User: What chemical problem does a nanobody face at this site on the tRNA(fMet)-specific endonuclease VapC?

Advisor: The largely helical surface mixes exposed leucines with charged and amide side chains, so a binder must cover greasy patches without stranding polar groups. All structures here are predicted, and every verdict on binding is computed from them, not measured.

User: Here are the sequences, numbered sequentially rather than by an antibody scheme.

VapC target: MYLVDTNVWLELLLLQERATEVRRFLQSVDADQLTMTEFALNSIGLITSKLRKEEVFEAFISDILEDSAVRRICLSAFDHAYQYVAAERNGLVLVSFDADFDKTDMKRKTPADLLESGFL

Starting nanobody: QVQLQESGGGLVQAGGSLRLSCAASGSIGSLSITGWYRQAPGKQRELLASIIGNVPMKYADSVKDRFTISRDNAKNTVYLQINSLKPEDTAVYYCNSEGLFKSAGGNDYWGQGTQVTVSS

This is the structural model for those sequences.
């Protein structure tokens, strides 16, 4: 199972440079193997509101939270420590574009890493 | 389960225009990719255009100045406007919807196709 970080979701939702990479990853993994924290959900809501892209957040709620098997993990705070702890305590592979996780003993993966490897 | 139905094909003189419609019988998520393809006899199926939500994502180089993809969310329908038609555009035109997440048996739906015939 995978914990998908906020920046991976936002790359897809905001149609950024690596959006195709994210889409192919999501299509390669059963949705019930994907998780996110409640903190990531709140961050996506806040960021899309600040960008005045509320329709993007509505699409996220509808397609990812309501119409899929993507799971939520309840956490009370935001930072790298909580994403790291959530993944470790739940036996999850952390999927993130944030290289700062490489400073920890947890080896994060990118969507590209997983598509190119035999881990999928 | 989504079923797709194409319409709007027919016989047209070179230089003419048609508007193809792809209607879905079920819910298509806003983050799904809907694409228009064509297949001429003896040739491989060719991607012409794709759209996510209301945002066109890709046009084939051979058609990008003549074809326009759009979506009407209220009617749950994706359109392909095909202008300045040439005899080499003669083919069966198919729509396809590709879901954001993997599912059992795939999340890839095809219509039955609509014939476009361009006379010289």

What happens when the binder takes Gly53Ala and Leu100Met?

Advisor: The pair is predicted to be advantageous and becomes the working design. In CDR2, Ala53 packs against target Glu55, where glycine had no stable contact. In CDR3, Met100 trades target Leu26 and Ile64 for Leu13, keeps Leu12, and adds a backbone hydrogen bond to Gln27. Either mutation could be responsible.

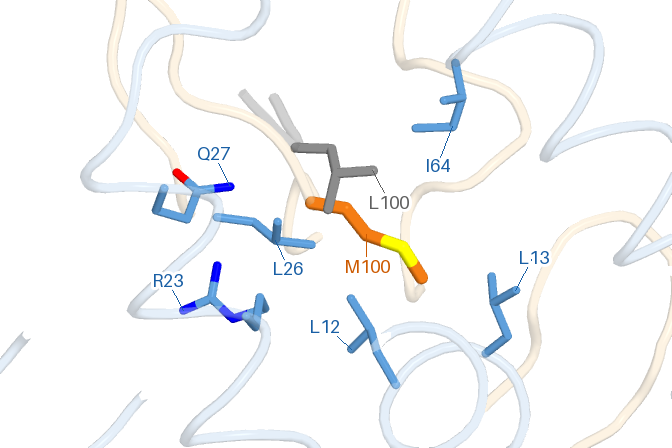
Leu100Met near target Leu12, Leu13 and Gln27, with the old side chain gray, the new one orange and target residues blue. Only one of the repeated predictions is pictured each time, with dashes for its possible hydrogen bonds; the text counts only contacts that most of the models share.

User: What about Phe101Met?

Advisor: This is predicted to be advantageous, and it joins the working design. The CDR3 residue gives up target Trp9, Leu34 and Val70, gains Ala31, and keeps Leu26, Ile64 and its backbone bond to Gln27. A flexible chain may fit this hydrophobic patch more comfortably than a rigid ring.

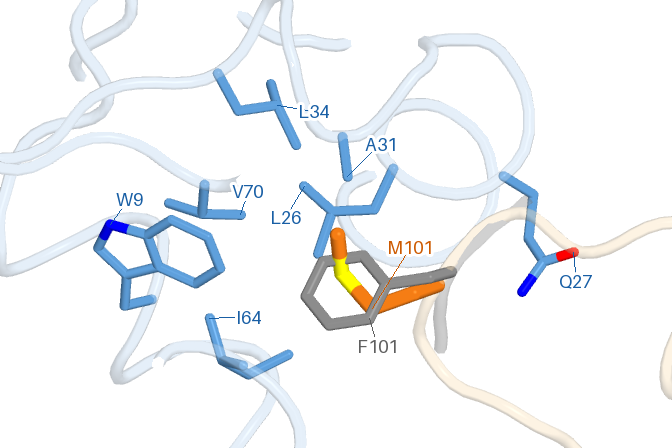
Phe101Met among target Trp9, Leu26, Ala31 and Ile64.

User: And Ile52Phe with Met57Tyr, in CDR2?

Advisor: The prediction is strongly damaging, so neither is kept. Phe52 holds target Leu15 and reaches Leu12, Leu13 and Arg23, but leaves Val56. Tyr57 also holds Leu15, but loses methionine's contacts with target Leu14 and Lys53. The added bulk may displace the loop.

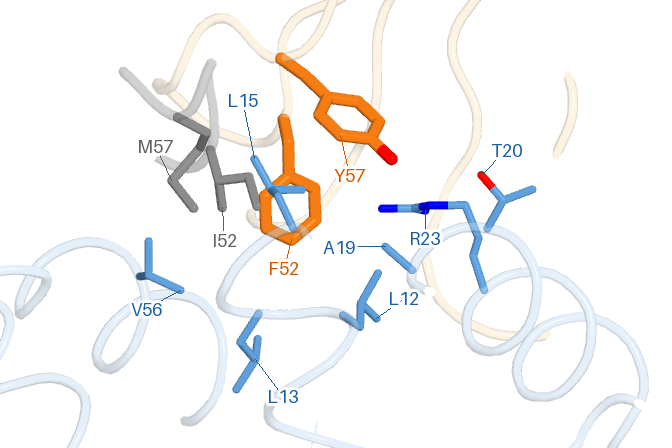
Ile52Phe and Met57Tyr near target Leu13, Leu15 and Arg23.

User: How does Lys102Gly fare?

Advisor: It is predicted to be highly damaging and is dropped. Lysine lay along target Gln27, Val29 and Asp30, forming a salt bridge with the aspartate, whereas glycine only grazes the surface. Binder residues 100 and 101 also lose their backbone bonds to Gln27, suggesting that lysine steadies CDR3.

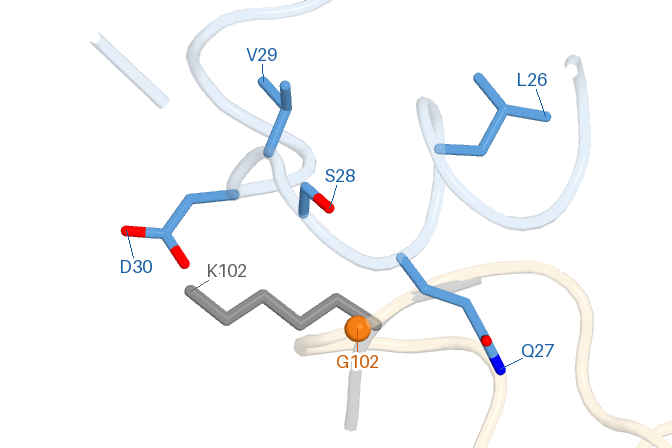
Lys102Gly beside target Gln27, Val29 and Asp30.

User: Suppose Met57Tyr comes with Glu98Asp.

Advisor: That mutant is predicted to be severely damaging and is set aside. Asp98 replaces glutamate's packing on target Arg23 with a salt bridge and a backbone bond, and also bonds to Gln27. Tyr57, however, again loses target Leu14 and Lys53. Tyrosine is the common suspect, though it is not isolated.

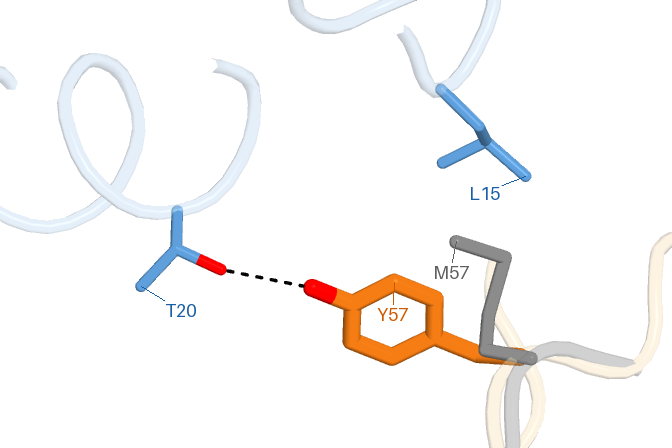
Met57Tyr near target Leu15 and Thr20, with the old binder laid onto the new pose.

User: What does Lys102Pro do?

Advisor: Proline is predicted to be damaging, though less so than glycine, and lysine stays. It still touches target Gln27 but loses Val29 and the Asp30 salt bridge, while binder Met101 loses its backbone bond. Rigidity may preserve some loop shape, but cannot replace the charge.

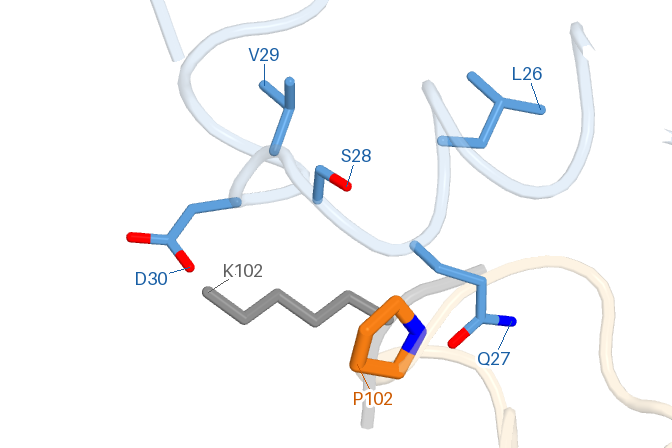
Lys102Pro beside target Gln27 and Asp30.

User: And Met57Phe?

Advisor: It is predicted to be tolerated, with no clear gain, so methionine remains. Phenylalanine keeps target Leu14, Leu15 and Lys53 and adds Val56. A ring can therefore fit, which hints that the hydroxyl troubled the tyrosine mutants.

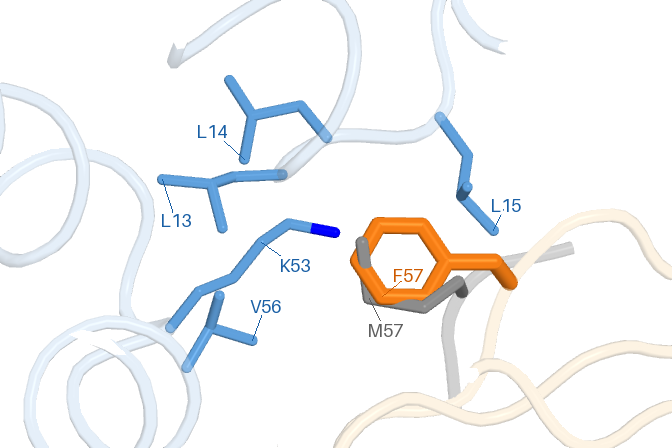
Met57Phe against target Leu14, Leu15, Lys53 and Val56.

User: What of Gly29Arg, Gly99Asn and Met101Phe together?

Advisor: They are predicted to be damaging and are not adopted. In CDR1, Arg29 forms salt bridges with target Asp63 and Asp67, where glycine hardly made contact. But Asn99 loses glycine's backbone bond to target Arg23, and Phe101, reversing an earlier gain, loses its bond to Gln27. The CDR3 losses may outweigh the new charge pairing.

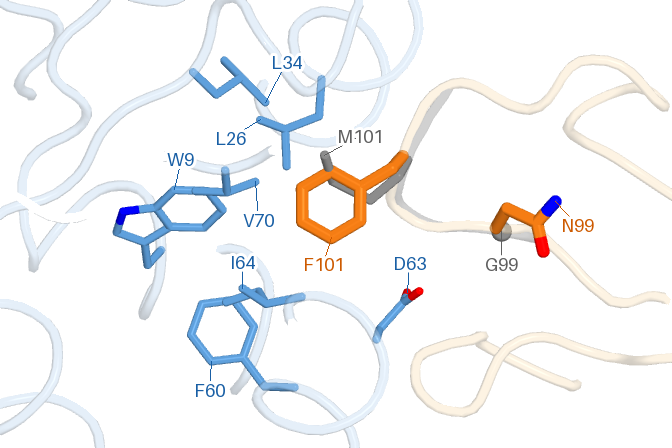
Met101Phe and Gly99Asn, with target Trp9, Leu26, Leu34 and Asp63.

User: How about Ser30Thr and Ile33Ser, in CDR1?

Advisor: A damaging result is predicted, leaving the working design unchanged. Thr30 adds a hydrogen bond to target Asp63 but leaves Ala59, while Ser33 largely gives up isoleucine's packing on Leu15. Binder residues 100 and 101 lose their bonds to target Gln27, so the smaller side chain may remove support for CDR3.

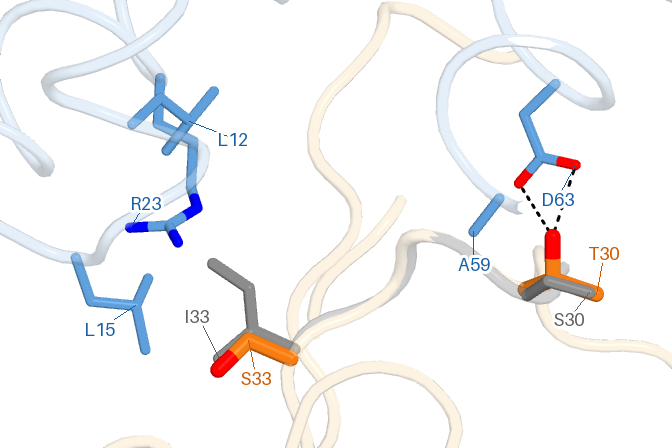
Ser30Thr and Ile33Ser near target Leu15, Arg23 and Asp63.

User: What comes of Thr34Met, Asn54Ser and Pro56Val?

Advisor: The combination is predicted to be advantageous, and all of it enters the working design. Binder Val56 packs on target Leu14, Leu15 and Val56, where proline had no lasting contact. Ser54 keeps a hydrogen bond to target Glu55 and adds one through its backbone, while binder Val55 gains a backbone bond to target Lys53. Position 34 has no steady contact before or after. CDR2 probably seats better, but no single mutation can take the credit.

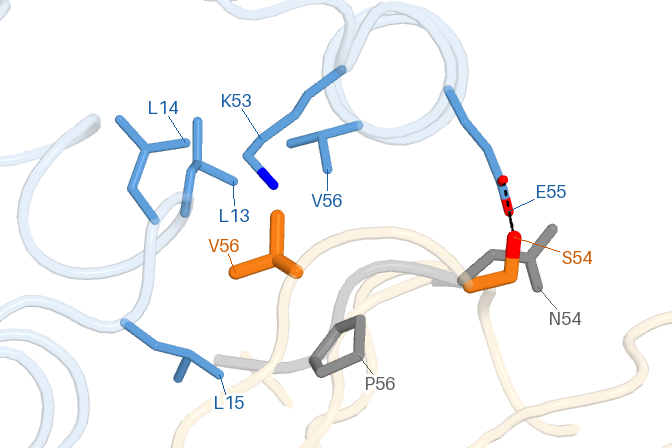
Pro56Val and Asn54Ser near target Leu14, Leu15 and Glu55, with the old binder laid onto the new pose.

User: And Leu31Phe with Ile52Met?

Advisor: These are predicted to be very damaging and are discarded. Phe31 touches the same target residues as leucine, Leu13, Ala59, Phe60, Asp63 and Ile64, but loses the backbone bond to Asp63. Met52 shifts from target Leu13 to Leu12, keeping Leu15. Either could be at fault.

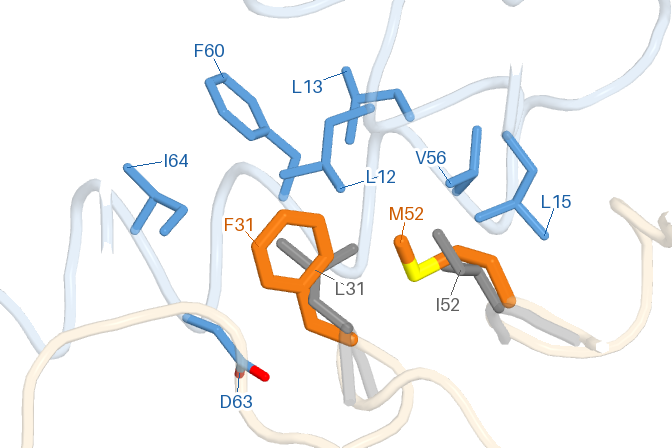
Leu31Phe and Ile52Met among target Leu13, Leu15, Phe60 and Asp63.

User: What is the effect of Ser54Leu?

Advisor: Leucine is predicted to be strongly damaging, so serine stays. Its hydrogen bonding to target Glu55 disappears, as does that of binder framework residue Asn73. A hydrocarbon side chain offers the carboxylate no donor, which likely explains the loss.

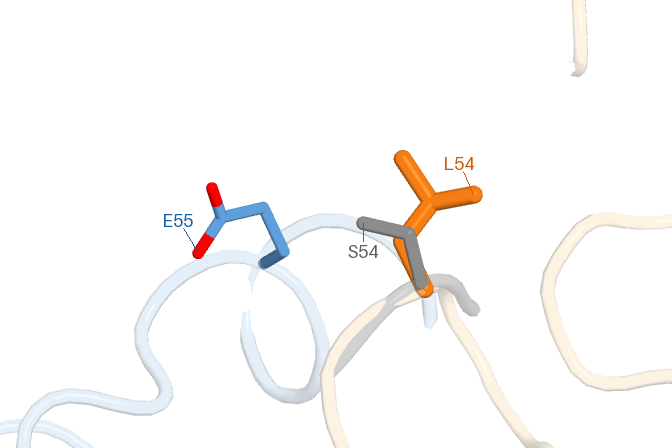
Ser54Leu beside target Glu55.

User: And Leu31Val?

Advisor: The mutation is predicted to be tolerated, ranking about level, and is not carried forward. Valine no longer reaches target Leu13 but keeps the remaining packing and the backbone bond to Asp63. A shorter aliphatic chain apparently suffices.

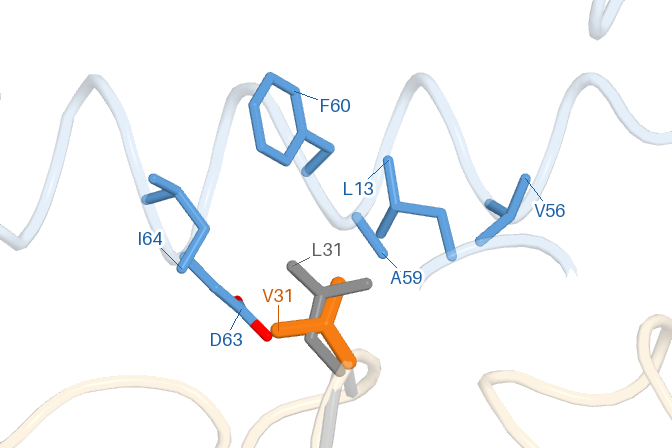
Leu31Val near target Leu13, Phe60, Asp63 and Ile64.

User: What happens with Gly99Thr, Met101Phe and Lys102Pro?

Advisor: The set is predicted to be severely damaging, and none is retained. Thr99 loses glycine's backbone bonds to target Arg23 and Gln27. Phe101 spreads onto target Trp9 and Phe60 but loses its Gln27 bond, and Pro102 forfeits the Asp30 salt bridge. New salt bridges to target Arg23 from binder Glu98 and Asp108 apparently cannot compensate.

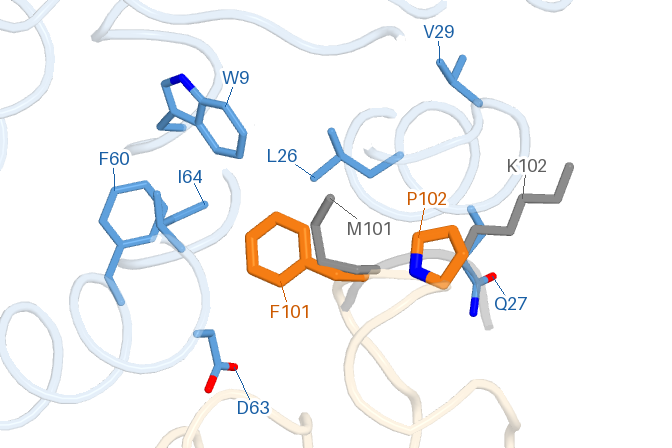
Met101Phe and Lys102Pro near target Trp9, Gln27 and Phe60.

User: And Ser30Trp, Met100Ser and Lys102Gly?

Advisor: This mutant is predicted to be highly damaging and is rejected. It has no reliable modelled pose, so its contacts are unknown. The replaced residues bonded to target Asp63, packed on Leu12 and Leu13, and paired with Asp30, respectively. Lys102Gly was already costly alone.

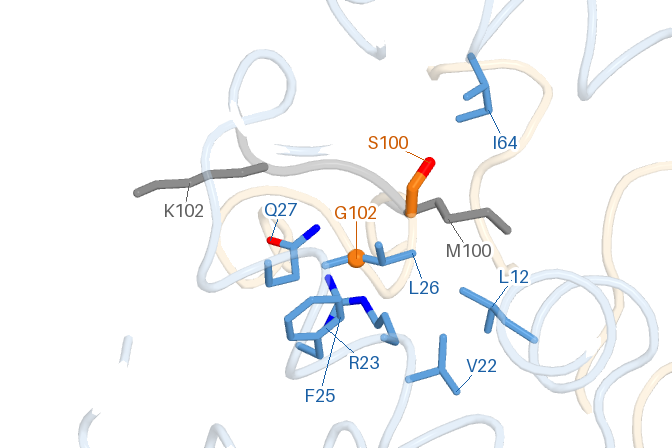
Lys102Gly and Met100Ser near target Leu12 and Gln27, with the mutant laid onto the earlier design's pose.

User: How do Ile51Phe and Val56Ala fare?

Advisor: Together they are predicted to be very damaging and are left out. Position 51 only brushes target Leu15 either way, while Ala56 loses valine's packing on target Leu14, Leu15 and Val56. That uncovered patch is a plausible cause, although Phe51 might also disturb the nanobody's core.

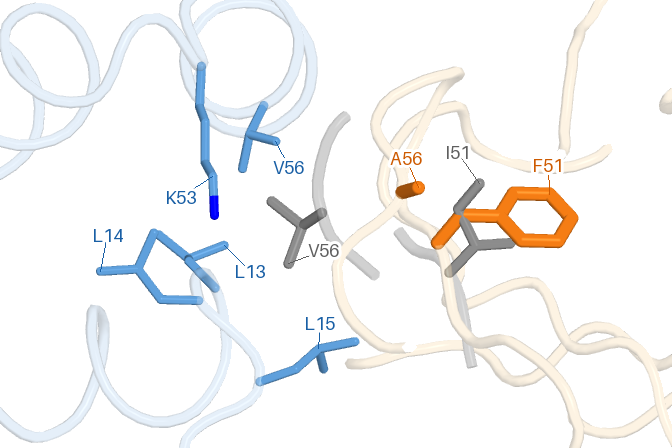
Val56Ala and Ile51Phe near target Leu14, Leu15 and Val56.

User: What about Ile52Met alone?

Advisor: It is predicted to be strongly damaging, so isoleucine remains. Methionine keeps target Leu13 and Leu15 and adds Leu12, so the contacts do not explain the result. Isoleucine's branched shape may brace the loop. This mutation could also account for the outcome of its pairing with Leu31Phe.

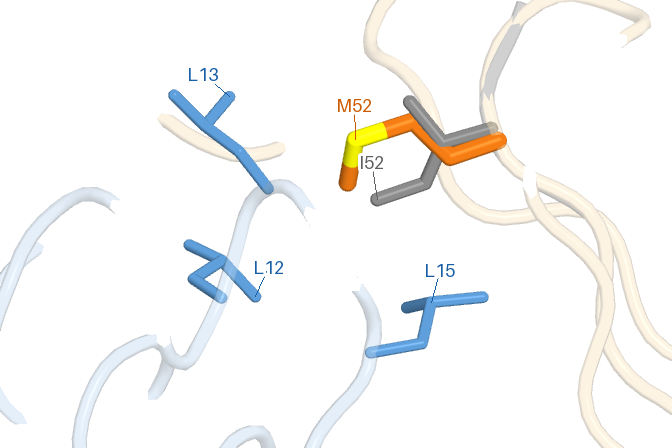
Ile52Met against target Leu12, Leu13 and Leu15.

User: And Ile33Ser, Gly99Leu and Met100Phe?

Advisor: The prediction is severely damaging, and the working design stands. Ser33 swaps packing on target Arg23 for a hydrogen bond, while Leu99 loses its backbone bond to that arginine. Phe100 adds target Trp9, Leu26 and Ile64, but it and binder Met101 lose their bonds to Gln27. Extra bulk may push the CDR3 backbone out of place.

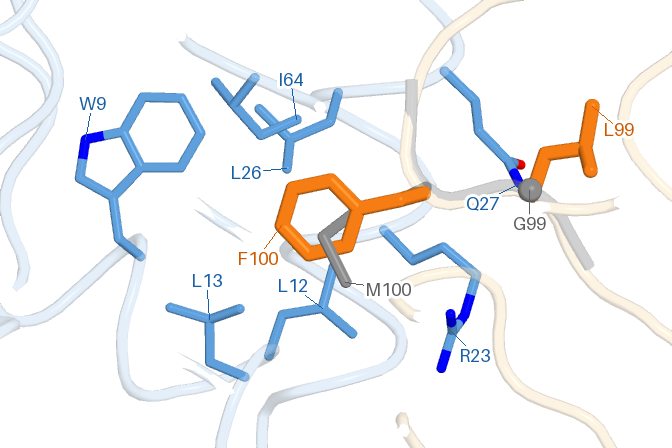
Met100Phe and Gly99Leu near target Trp9, Arg23, Leu26 and Gln27.

User: Which design is best overall?

Advisor: The one carrying Thr34Met, Gly53Ala, Asn54Ser, Pro56Val, Leu100Met and Phe101Met. It is predicted to bind far better than the start, with a confidently modelled interface.

Final nanobody: QVQLQESGGGLVQAGGSLRLSCAASGSIGSLSIMGWYRQAPGKQRELLASIIASVVMKYADSVKDRFTISRDNAKNTVYLQINSLKPEDTAVYYCNSEGMMKSAGGNDYWGQGTQVTVSS

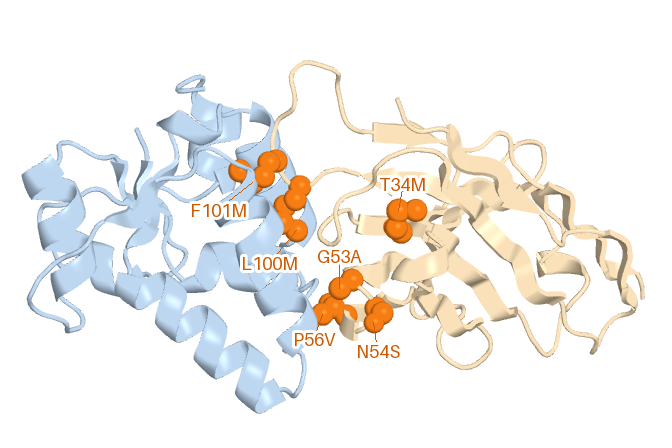
The final complex, with the target pale blue, the binder pale orange and side chains that differ from the start as orange spheres.

User: So what does this target want from a binder?

Advisor: The predictions favor moderate hydrophobic side chains that leave backbone hydrogen bonds intact. In CDR3, that means Gly99, Met100 and Met101 bonding to target Gln27, with Lys102 pairing with target Asp30. In CDR1, they favor leucine or valine at 31, beside target Phe60 and Asp63, and retaining Ser30 and Ile33. In CDR2, they favor Ile52 and Val56 on the leucine patch around target Leu15, a small hydrogen-bond donor at 54 for target Glu55, and methionine or phenylalanine at 57.

They disfavor removing the charge at binder position 102, replacing Ile52, leucine at 54 and phenylalanine at 101. Tyrosine at 57, a smaller residue at 33 or 56, and any side chain at 99 also look unfavorable, though only on evidence from combined mutations. Extra packing or salt bridges rarely help in these models when the backbone bonds are lost.